Client: Which surface of the target does this minibinder cover?

Consultant: A loop and neighbouring helix, plus nearby side chains, on the phosphotransferase system EIIB component type 2/3 domain-containing protein from Vagococcus acidifermentans. All structures and binding outcomes here are computed, not measured.

Client: The target is: MIESRMPVSTEKIKQIVVVCYSGMATSAMGASILSRLCKEAGVDLPIHYQSVWQVDDDEGLLVVTQPELMQLAHERLPKAQTYVVANGLDYAGYAALAAMLSCPQTES

The starting binder, our first parent sequence, is: SNRDRKAVRGFFEMVLENGEDPEEVAEQWEESIEEMEEMIDELEERLEEEDGEDYEEIEEMFEMIRKEYRVDKKLFRIFEKLVEEYKNQ

The two are predicted to dock like this:
Amino acid sequence: MIESRMPVSTEKIKQIVVVCYSGMATSAMGASILSRLCKEAGVDLPIHYQSVWQVDDDEGLLVVTQPELMQLAHERLPKAQTYVVANGLDYAGYAALAAMLSCPQTES
Amino acid sequence: SNRDRKAVRGFFEMVLENGEDPEEVAEQWEESIEEMEEMIDELEERLEEEDGEDYEEIEEMFEMIRKEYRVDKKLFRIFEKLVEEYKNQ
Repeated sequence: MIESRMPVSTEKIKQIVVVCYSGMATSAMGASILSRLCKEAGVDLPIHYQSVWQVDDDEGLLVVTQPELMQLAHERLPKAQTYVVANGLDYAGYAALAAMLSCPQTES
Repeated sequence: SNRDRKAVRGFFEMVLENGEDPEEVAEQWEESIEEMEEMIDELEERLEEEDGEDYEEIEEMFEMIRKEYRVDKKLFRIFEKLVEEYKNQ
């Protein structure tokens, strides 16, 4: 099956933030997983975790979110790009993101 | 579960790699859990008072926070054990 994912413009991304409601355990686990995968893939971008309520919107930001927070993230962070994982421990979702980031593509 | 323990160990290792104090992180995590408990209590009170159009929105937020809270508490218990092991080295 060939799935069309929403394009992520990797050239514009300067930092990554993994979010959840509280900004603690769930997003922290996700940031840890993604950080390891990115390090293994040679991706050198800052990766943070934070409450969705505390993130500062920016054009260079990639927000990694769960489905429950997708609408809120879009409303609060209209400049940022968004990537959705199934849950805080979605290794496959984080791995796909790390792979995408390691293969620079421009989609403008 | 074994997957949960691996994830929490990975985060614990990241805390150490970043030069952060695991005990301080545990304190922040516990404080976050307490804040979620307070929000859950507040939303329960609002649900008791709400009988109009906002009920479904409040209920959705309540269930979302409860789901995250349950996961956070479970993972925190694992993290606490790692902190205790670290202190006893």

Binder Met14, in helix 1, touches target Ser32, while binder Ser32, in helix 2, touches target Met24. Does the Met14Trp/Ser32Lys variant outperform the parent sequence?

Consultant: No, they are predicted to perform alike. Lys32 keeps its contact. Trp14 spreads across target Ala31, Ser32, Ser35 and Tyr49, hydrogen-bonding to Ser35, but the binder's backbone bonds to target Ser32 disappear, perhaps offsetting that.

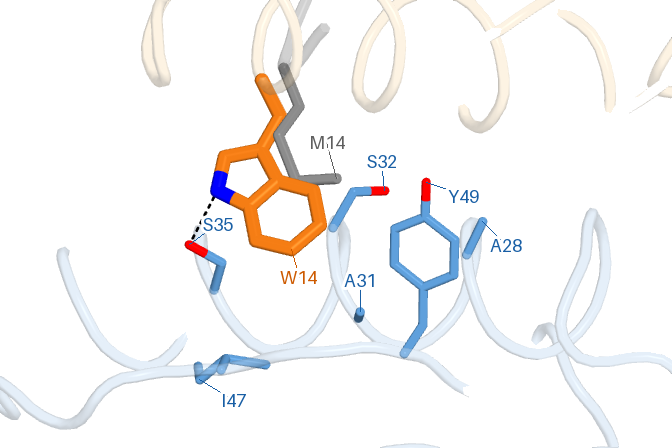
Met14Trp near target Ser35 and Tyr49, with the old side chain gray, the new orange and target residues blue. Throughout, dashed lines are the polar contacts of just the one model drawn; a bond that most other predictions lack is treated as absent in the text.

Client: Binder Glu68, in helix 3, lies against target Cys20 and Tyr21 and hydrogen-bonds to the loop at Tyr21 and Ser22. Might Glu68Leu with Ser32Ala bind more poorly?

Consultant: Yes, poorer binding is expected. Ala32 still meets target Met24, but leucine cannot make glutamate's hydrogen bonds, the likelier cause.

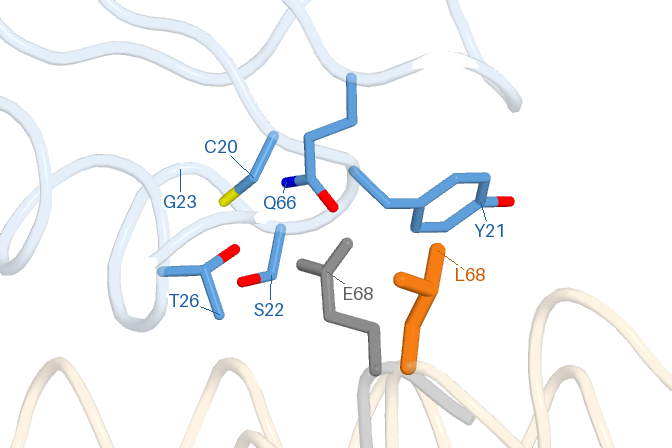
Glu68Leu beside target Cys20, Tyr21 and Ser22.

Client: Binder Ala7 grazes target Met29 and Leu89, and binder Leu75 rests on that methionine. Would swapping to Ala7Gly/Leu75Lys improve our hit?

Consultant: No, a large predicted setback, with no reliable placement of the binder. Glycine may loosen helix 1, and lysine may bring charge into a greasy patch.

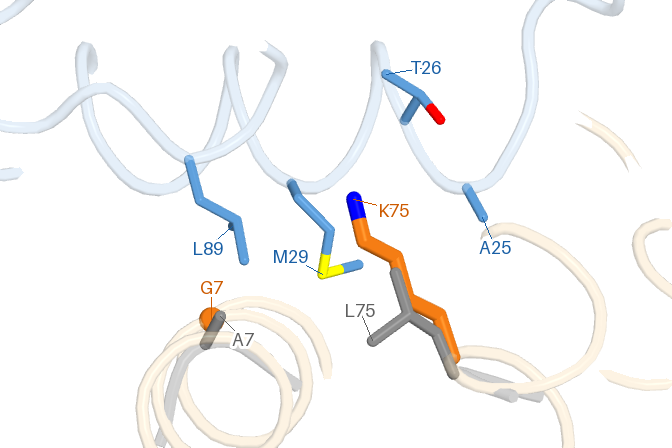
Leu75Lys and Ala7Gly laid onto the parent's pose, near target Met29 and Leu89.

Client: Binder Val71 skims target Thr26, close to the loop-binding glutamate. Does Glu68Ile/Val71Asn outperform the parent sequence?

Consultant: No, it is predicted to underperform badly. No trustworthy pose emerges, though losing glutamate's hydrogen bonds is a plausible reason.

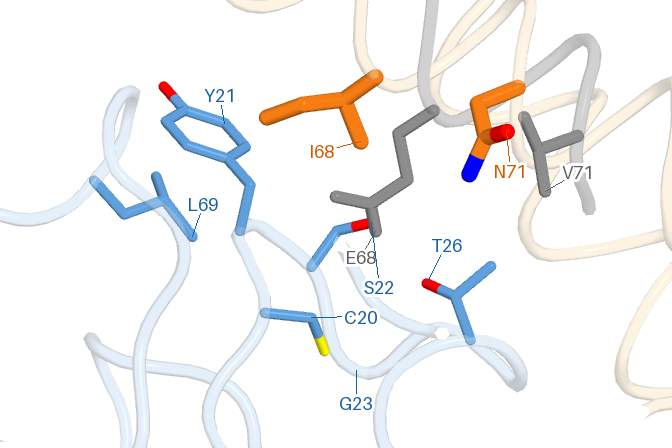
Glu68Ile and Val71Asn near target Tyr21, Ser22 and Thr26.

Client: In binder helix 2, Trp29 covers target Met24, Ala25 and Met29, while Asp41 makes no lasting contact. Might Trp29Phe/Asp41Glu bind more poorly?

Consultant: No; predicted binding is similar. Glu41 stays uninvolved, and Phe29 keeps target Met24 and Ala25 while binder Val8 picks up Met29. A smaller aromatic ring apparently suffices.

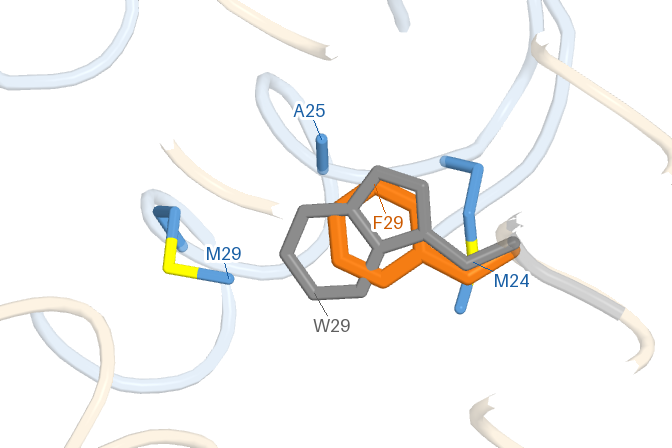
Trp29Phe against target Met24, Ala25 and Met29.

Client: Binder Asp4 brushes target Leu89, and Met14 still touches target Ser32. Would Asp4Asn/Met14Trp improve our hit?

Consultant: Yes, a predicted improvement, and it becomes the parent sequence. Asn4 remains peripheral, Trp14 makes the same broad contacts as before, and binder Ser32 gains a hydrogen bond to target Ser22. Tryptophan's coverage probably helps, but its earlier pairing only tied, so neither mutation earns sole credit.

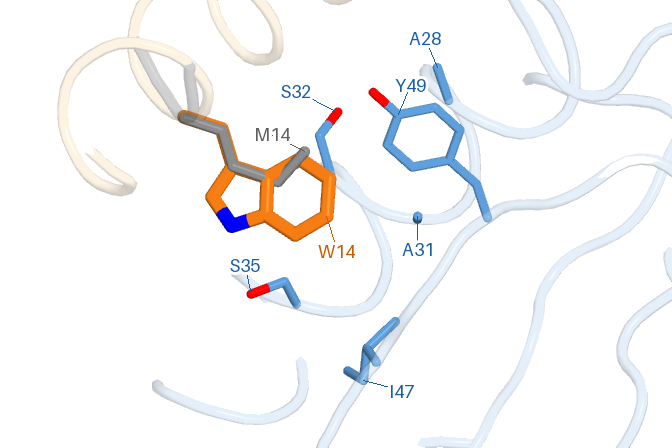
Met14Trp near target Ala31, Ser32, Ser35 and Tyr49.

Client: Binder Glu20, in a loop, grazes target Tyr49, while binder Glu68 grips the target loop. Does Glu20His/Glu68Asp outperform the parent sequence?

Consultant: No, it underperforms in the predictions. His20 has no stable contact. Asp68 hydrogen-bonds to target Ser22 and Thr26 but misses the loop's backbone, probably because it is too short.

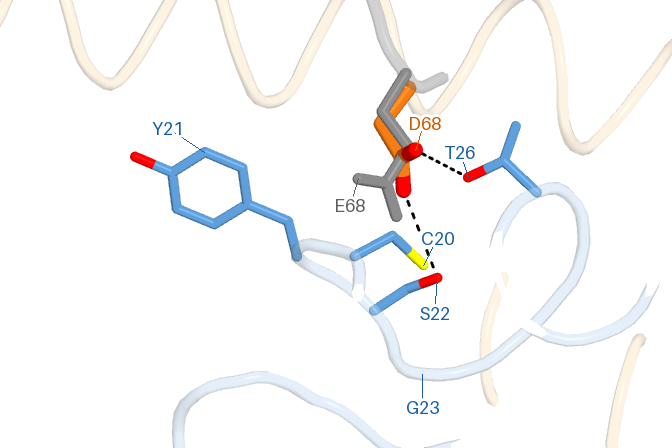
Glu68Asp beside target Tyr21, Ser22 and Thr26.

Client: Binder Phe11, a turn from Trp14, nestles among target Met24, Ala28, Met29, Ser32 and Tyr49. Might Phe11Leu/Trp14Leu bind more poorly?

Consultant: Yes, far poorer binding is expected, with no dependable pose. Leucines probably cannot fill the space both rings cover.

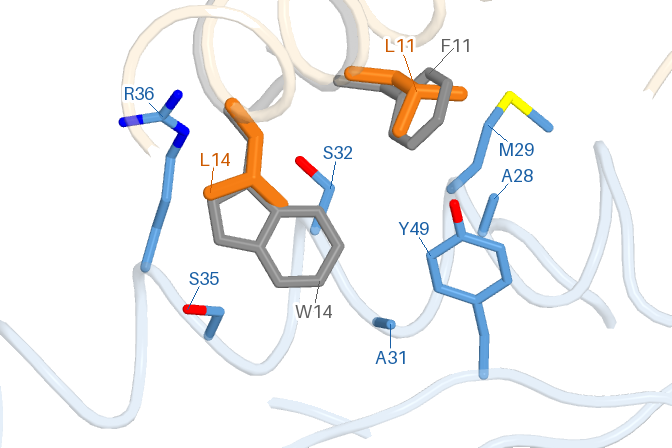
Phe11Leu and Trp14Leu near target Met29, Ser32 and Tyr49.

Client: Binder Trp14 hydrogen-bonds to target Ser35, while Glu48, in binder helix 2, has no steady partner. Would Trp14Phe/Glu48Lys improve our hit?

Consultant: No, a predicted setback. Lys48 stays unengaged. Phe14 touches target Ser32 and Ser35 but loses Ala31, Tyr49 and the hydrogen bond, suggesting that tryptophan's size and ring NH matter.

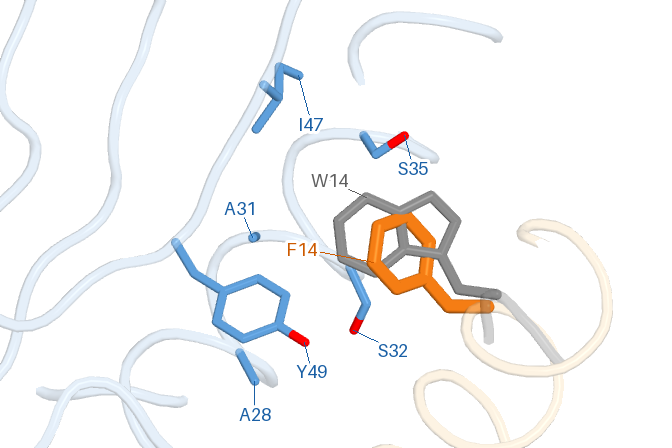
Trp14Phe near target Ala31, Ser35 and Tyr49.

Client: Binder Asp72, in helix 3, hydrogen-bonds to target Ser22 and Thr26 and touches Ala25; binder Asn4 brushes target Leu89. Does Asn4Ile/Asp72Val outperform the parent sequence?

Consultant: No, it is predicted to underperform. Ile4 remains marginal, and Val72 keeps only target Ala25. The lost hydrogen bonds probably contribute, and binder Lys67 also loses its salt bridge to target Glu68.

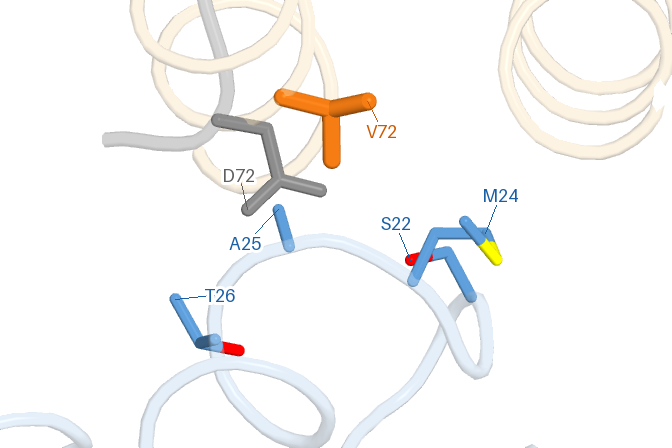
Asp72Val beside target Ser22, Ala25 and Thr26.

Client: Binder Gln28 has no steady contact, while Met64, in binder helix 3, touches target Tyr21, Glu68 and Leu69. Might Gln28Arg/Met64Asn bind more poorly?

Consultant: No; it is expected to bind better, and becomes the parent sequence. Arg28 just reaches target Tyr49, Asn64 keeps target Tyr21 and Glu68, and binder Leu75 gains target Ala25, while the Lys67 salt bridge goes. These contacts don't readily explain the gain.

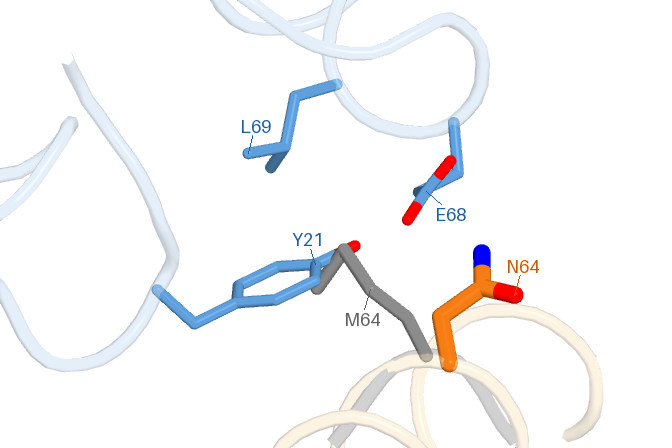
Met64Asn near target Tyr21, Glu68 and Leu69.

Client: Binder Leu75 now rests on target Ala25, and Asn4 still skims target Leu89. Would Asn4Phe/Leu75Phe improve our hit?

Consultant: No, the predicted change is lateral. Both rings reach target Leu89, and Phe75 also covers target Ala25 and Met29. Extra packing here apparently adds little.

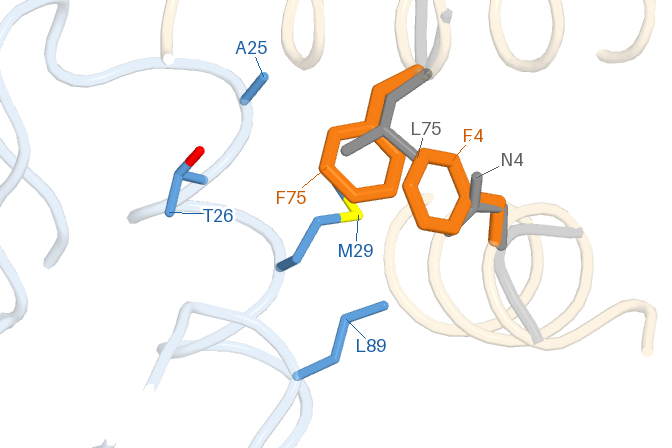
Leu75Phe and Asn4Phe near target Ala25, Met29 and Leu89.

Client: Binder Phe11 and Trp29 both press on the target helix around Met29. Does Phe11His/Trp29Tyr outperform the parent sequence?

Consultant: No, it is predicted to fall far short. His11 loses target Ser32; Tyr29 loses target Ala25 and Met29, though it hydrogen-bonds to Tyr49. More polar rings may suit this greasy surface poorly, but their effects aren't separated.

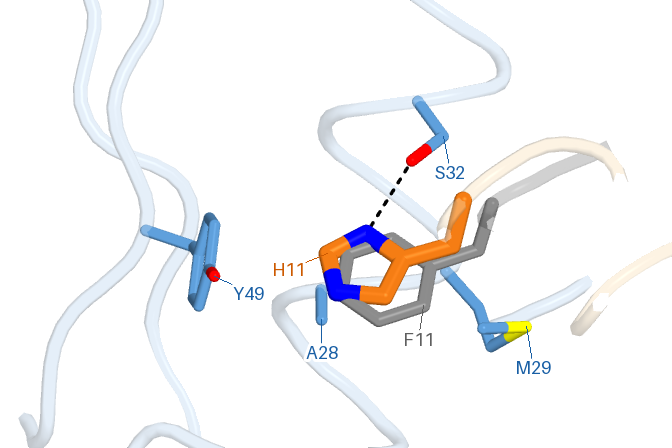
Phe11His among target Ala28, Met29, Ser32 and Tyr49.

Client: Binder Ala7 only grazes target Met29, which binder Trp29 covers. Might Ala7Leu/Trp29Ile bind more poorly?

Consultant: Yes, much poorer binding is expected. Leu7 reaches target Ile33, but Ile29 retains only target Met24. Losing the flat ring may be responsible, as may added bulk at position 7.

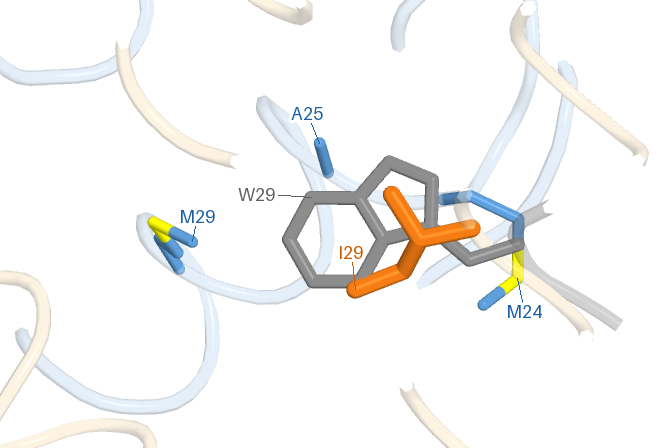
Trp29Ile near target Met24, Ala25 and Met29.

Client: Binder Met36, in helix 2, leans on target Ser22, which binder Glu68 hydrogen-bonds. Would Met36Thr/Glu68Leu improve our hit?

Consultant: No, a large predicted setback. Thr36 hardly reaches that serine, and binder Asp72 loses its bond to it. Leu68 touches target Tyr21, Glu68 and Leu69, but packing seems a poor substitute for the polar network.

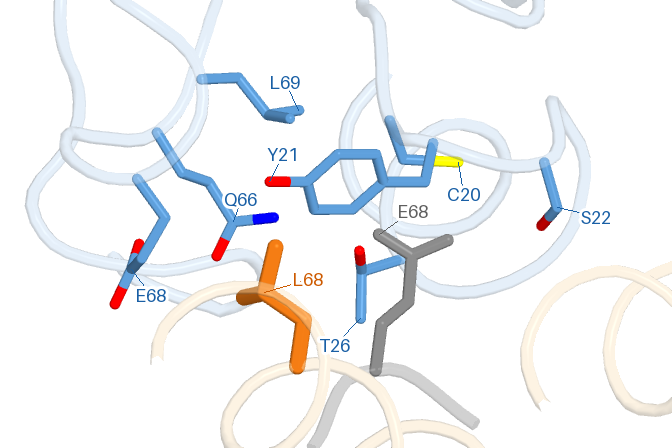
Binder Glu68Leu near target Tyr21, Ser22 and Leu69.

Client: Binder Arg28 brushes target Tyr49. Does Arg28Thr, with Glu68Leu replacing the loop-binding glutamate, outperform the parent sequence?

Consultant: No, it underperforms greatly in the predictions. Thr28 meets target Met24, and Leu68 packs as in the previous variant. New backbone hydrogen bonds elsewhere apparently cannot make up for glutamate's.

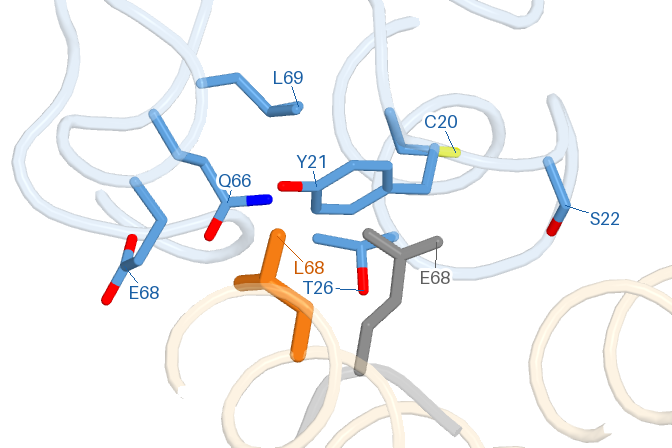
Binder Glu68Leu near target Cys20, Tyr21 and Glu68.

Client: Binder Ile65, in helix 3, sits against target Tyr21, and binder Glu20 grazes target Tyr49. Might Glu20Arg/Ile65Arg bind more poorly?

Consultant: Yes, far poorer binding is expected. Arg20 hydrogen-bonds to target Tyr49 and Arg65 still meets target Tyr21, so the contacts don't explain it. Partly burying a charge is one possibility.

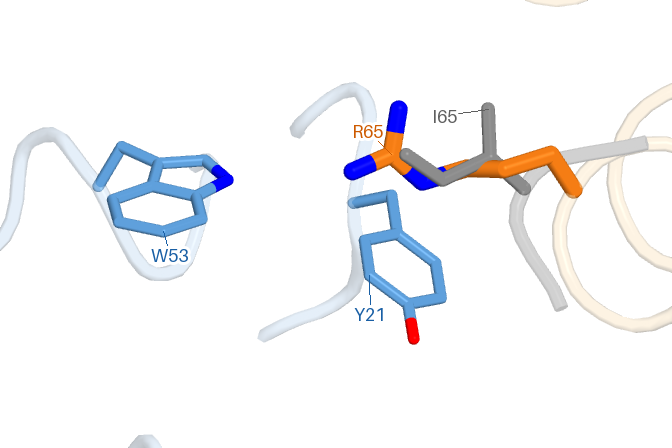
Ile65Arg near target Tyr21 and Trp53.

Client: Which design is best overall?

Consultant: The one carrying Asp4Asn, Met14Trp, Gln28Arg and Met64Asn, predicted to bind far better than the start, with a confidently modelled interface: SNRNRKAVRGFFEWVLENGEDPEEVAERWEESIEEMEEMIDELEERLEEEDGEDYEEIEEMFENIRKEYRVDKKLFRIFEKLVEEYKNQ

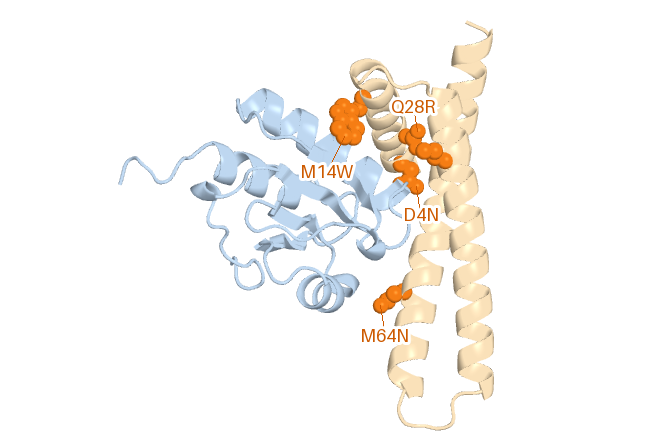
The final complex, target pale blue and binder pale orange, with side chains changed from the start as orange spheres.

Client: So what does this target want from a binder?

Consultant: The predictions favor aromatic packing on its helix and hydrogen bonds to its loop. For the helix, that means binder Phe11, Trp14, and tryptophan or phenylalanine at 29. For the loop, it means binder Glu68, long enough to reach the backbone of target Tyr21 and Ser22, supported by binder Asp72. Around these, keep binder Met36, Ile65 and a hydrophobic residue at 75, along with Asn4, Arg28 and Asn64.

They disfavor shortening binder Glu68, putting hydrophobic residues at 68 or 72, swapping the aromatics for aliphatic or more polar side chains, and placing positive charge at 65 or 75. Because the mutations come in pairs, each single-position preference remains an inference.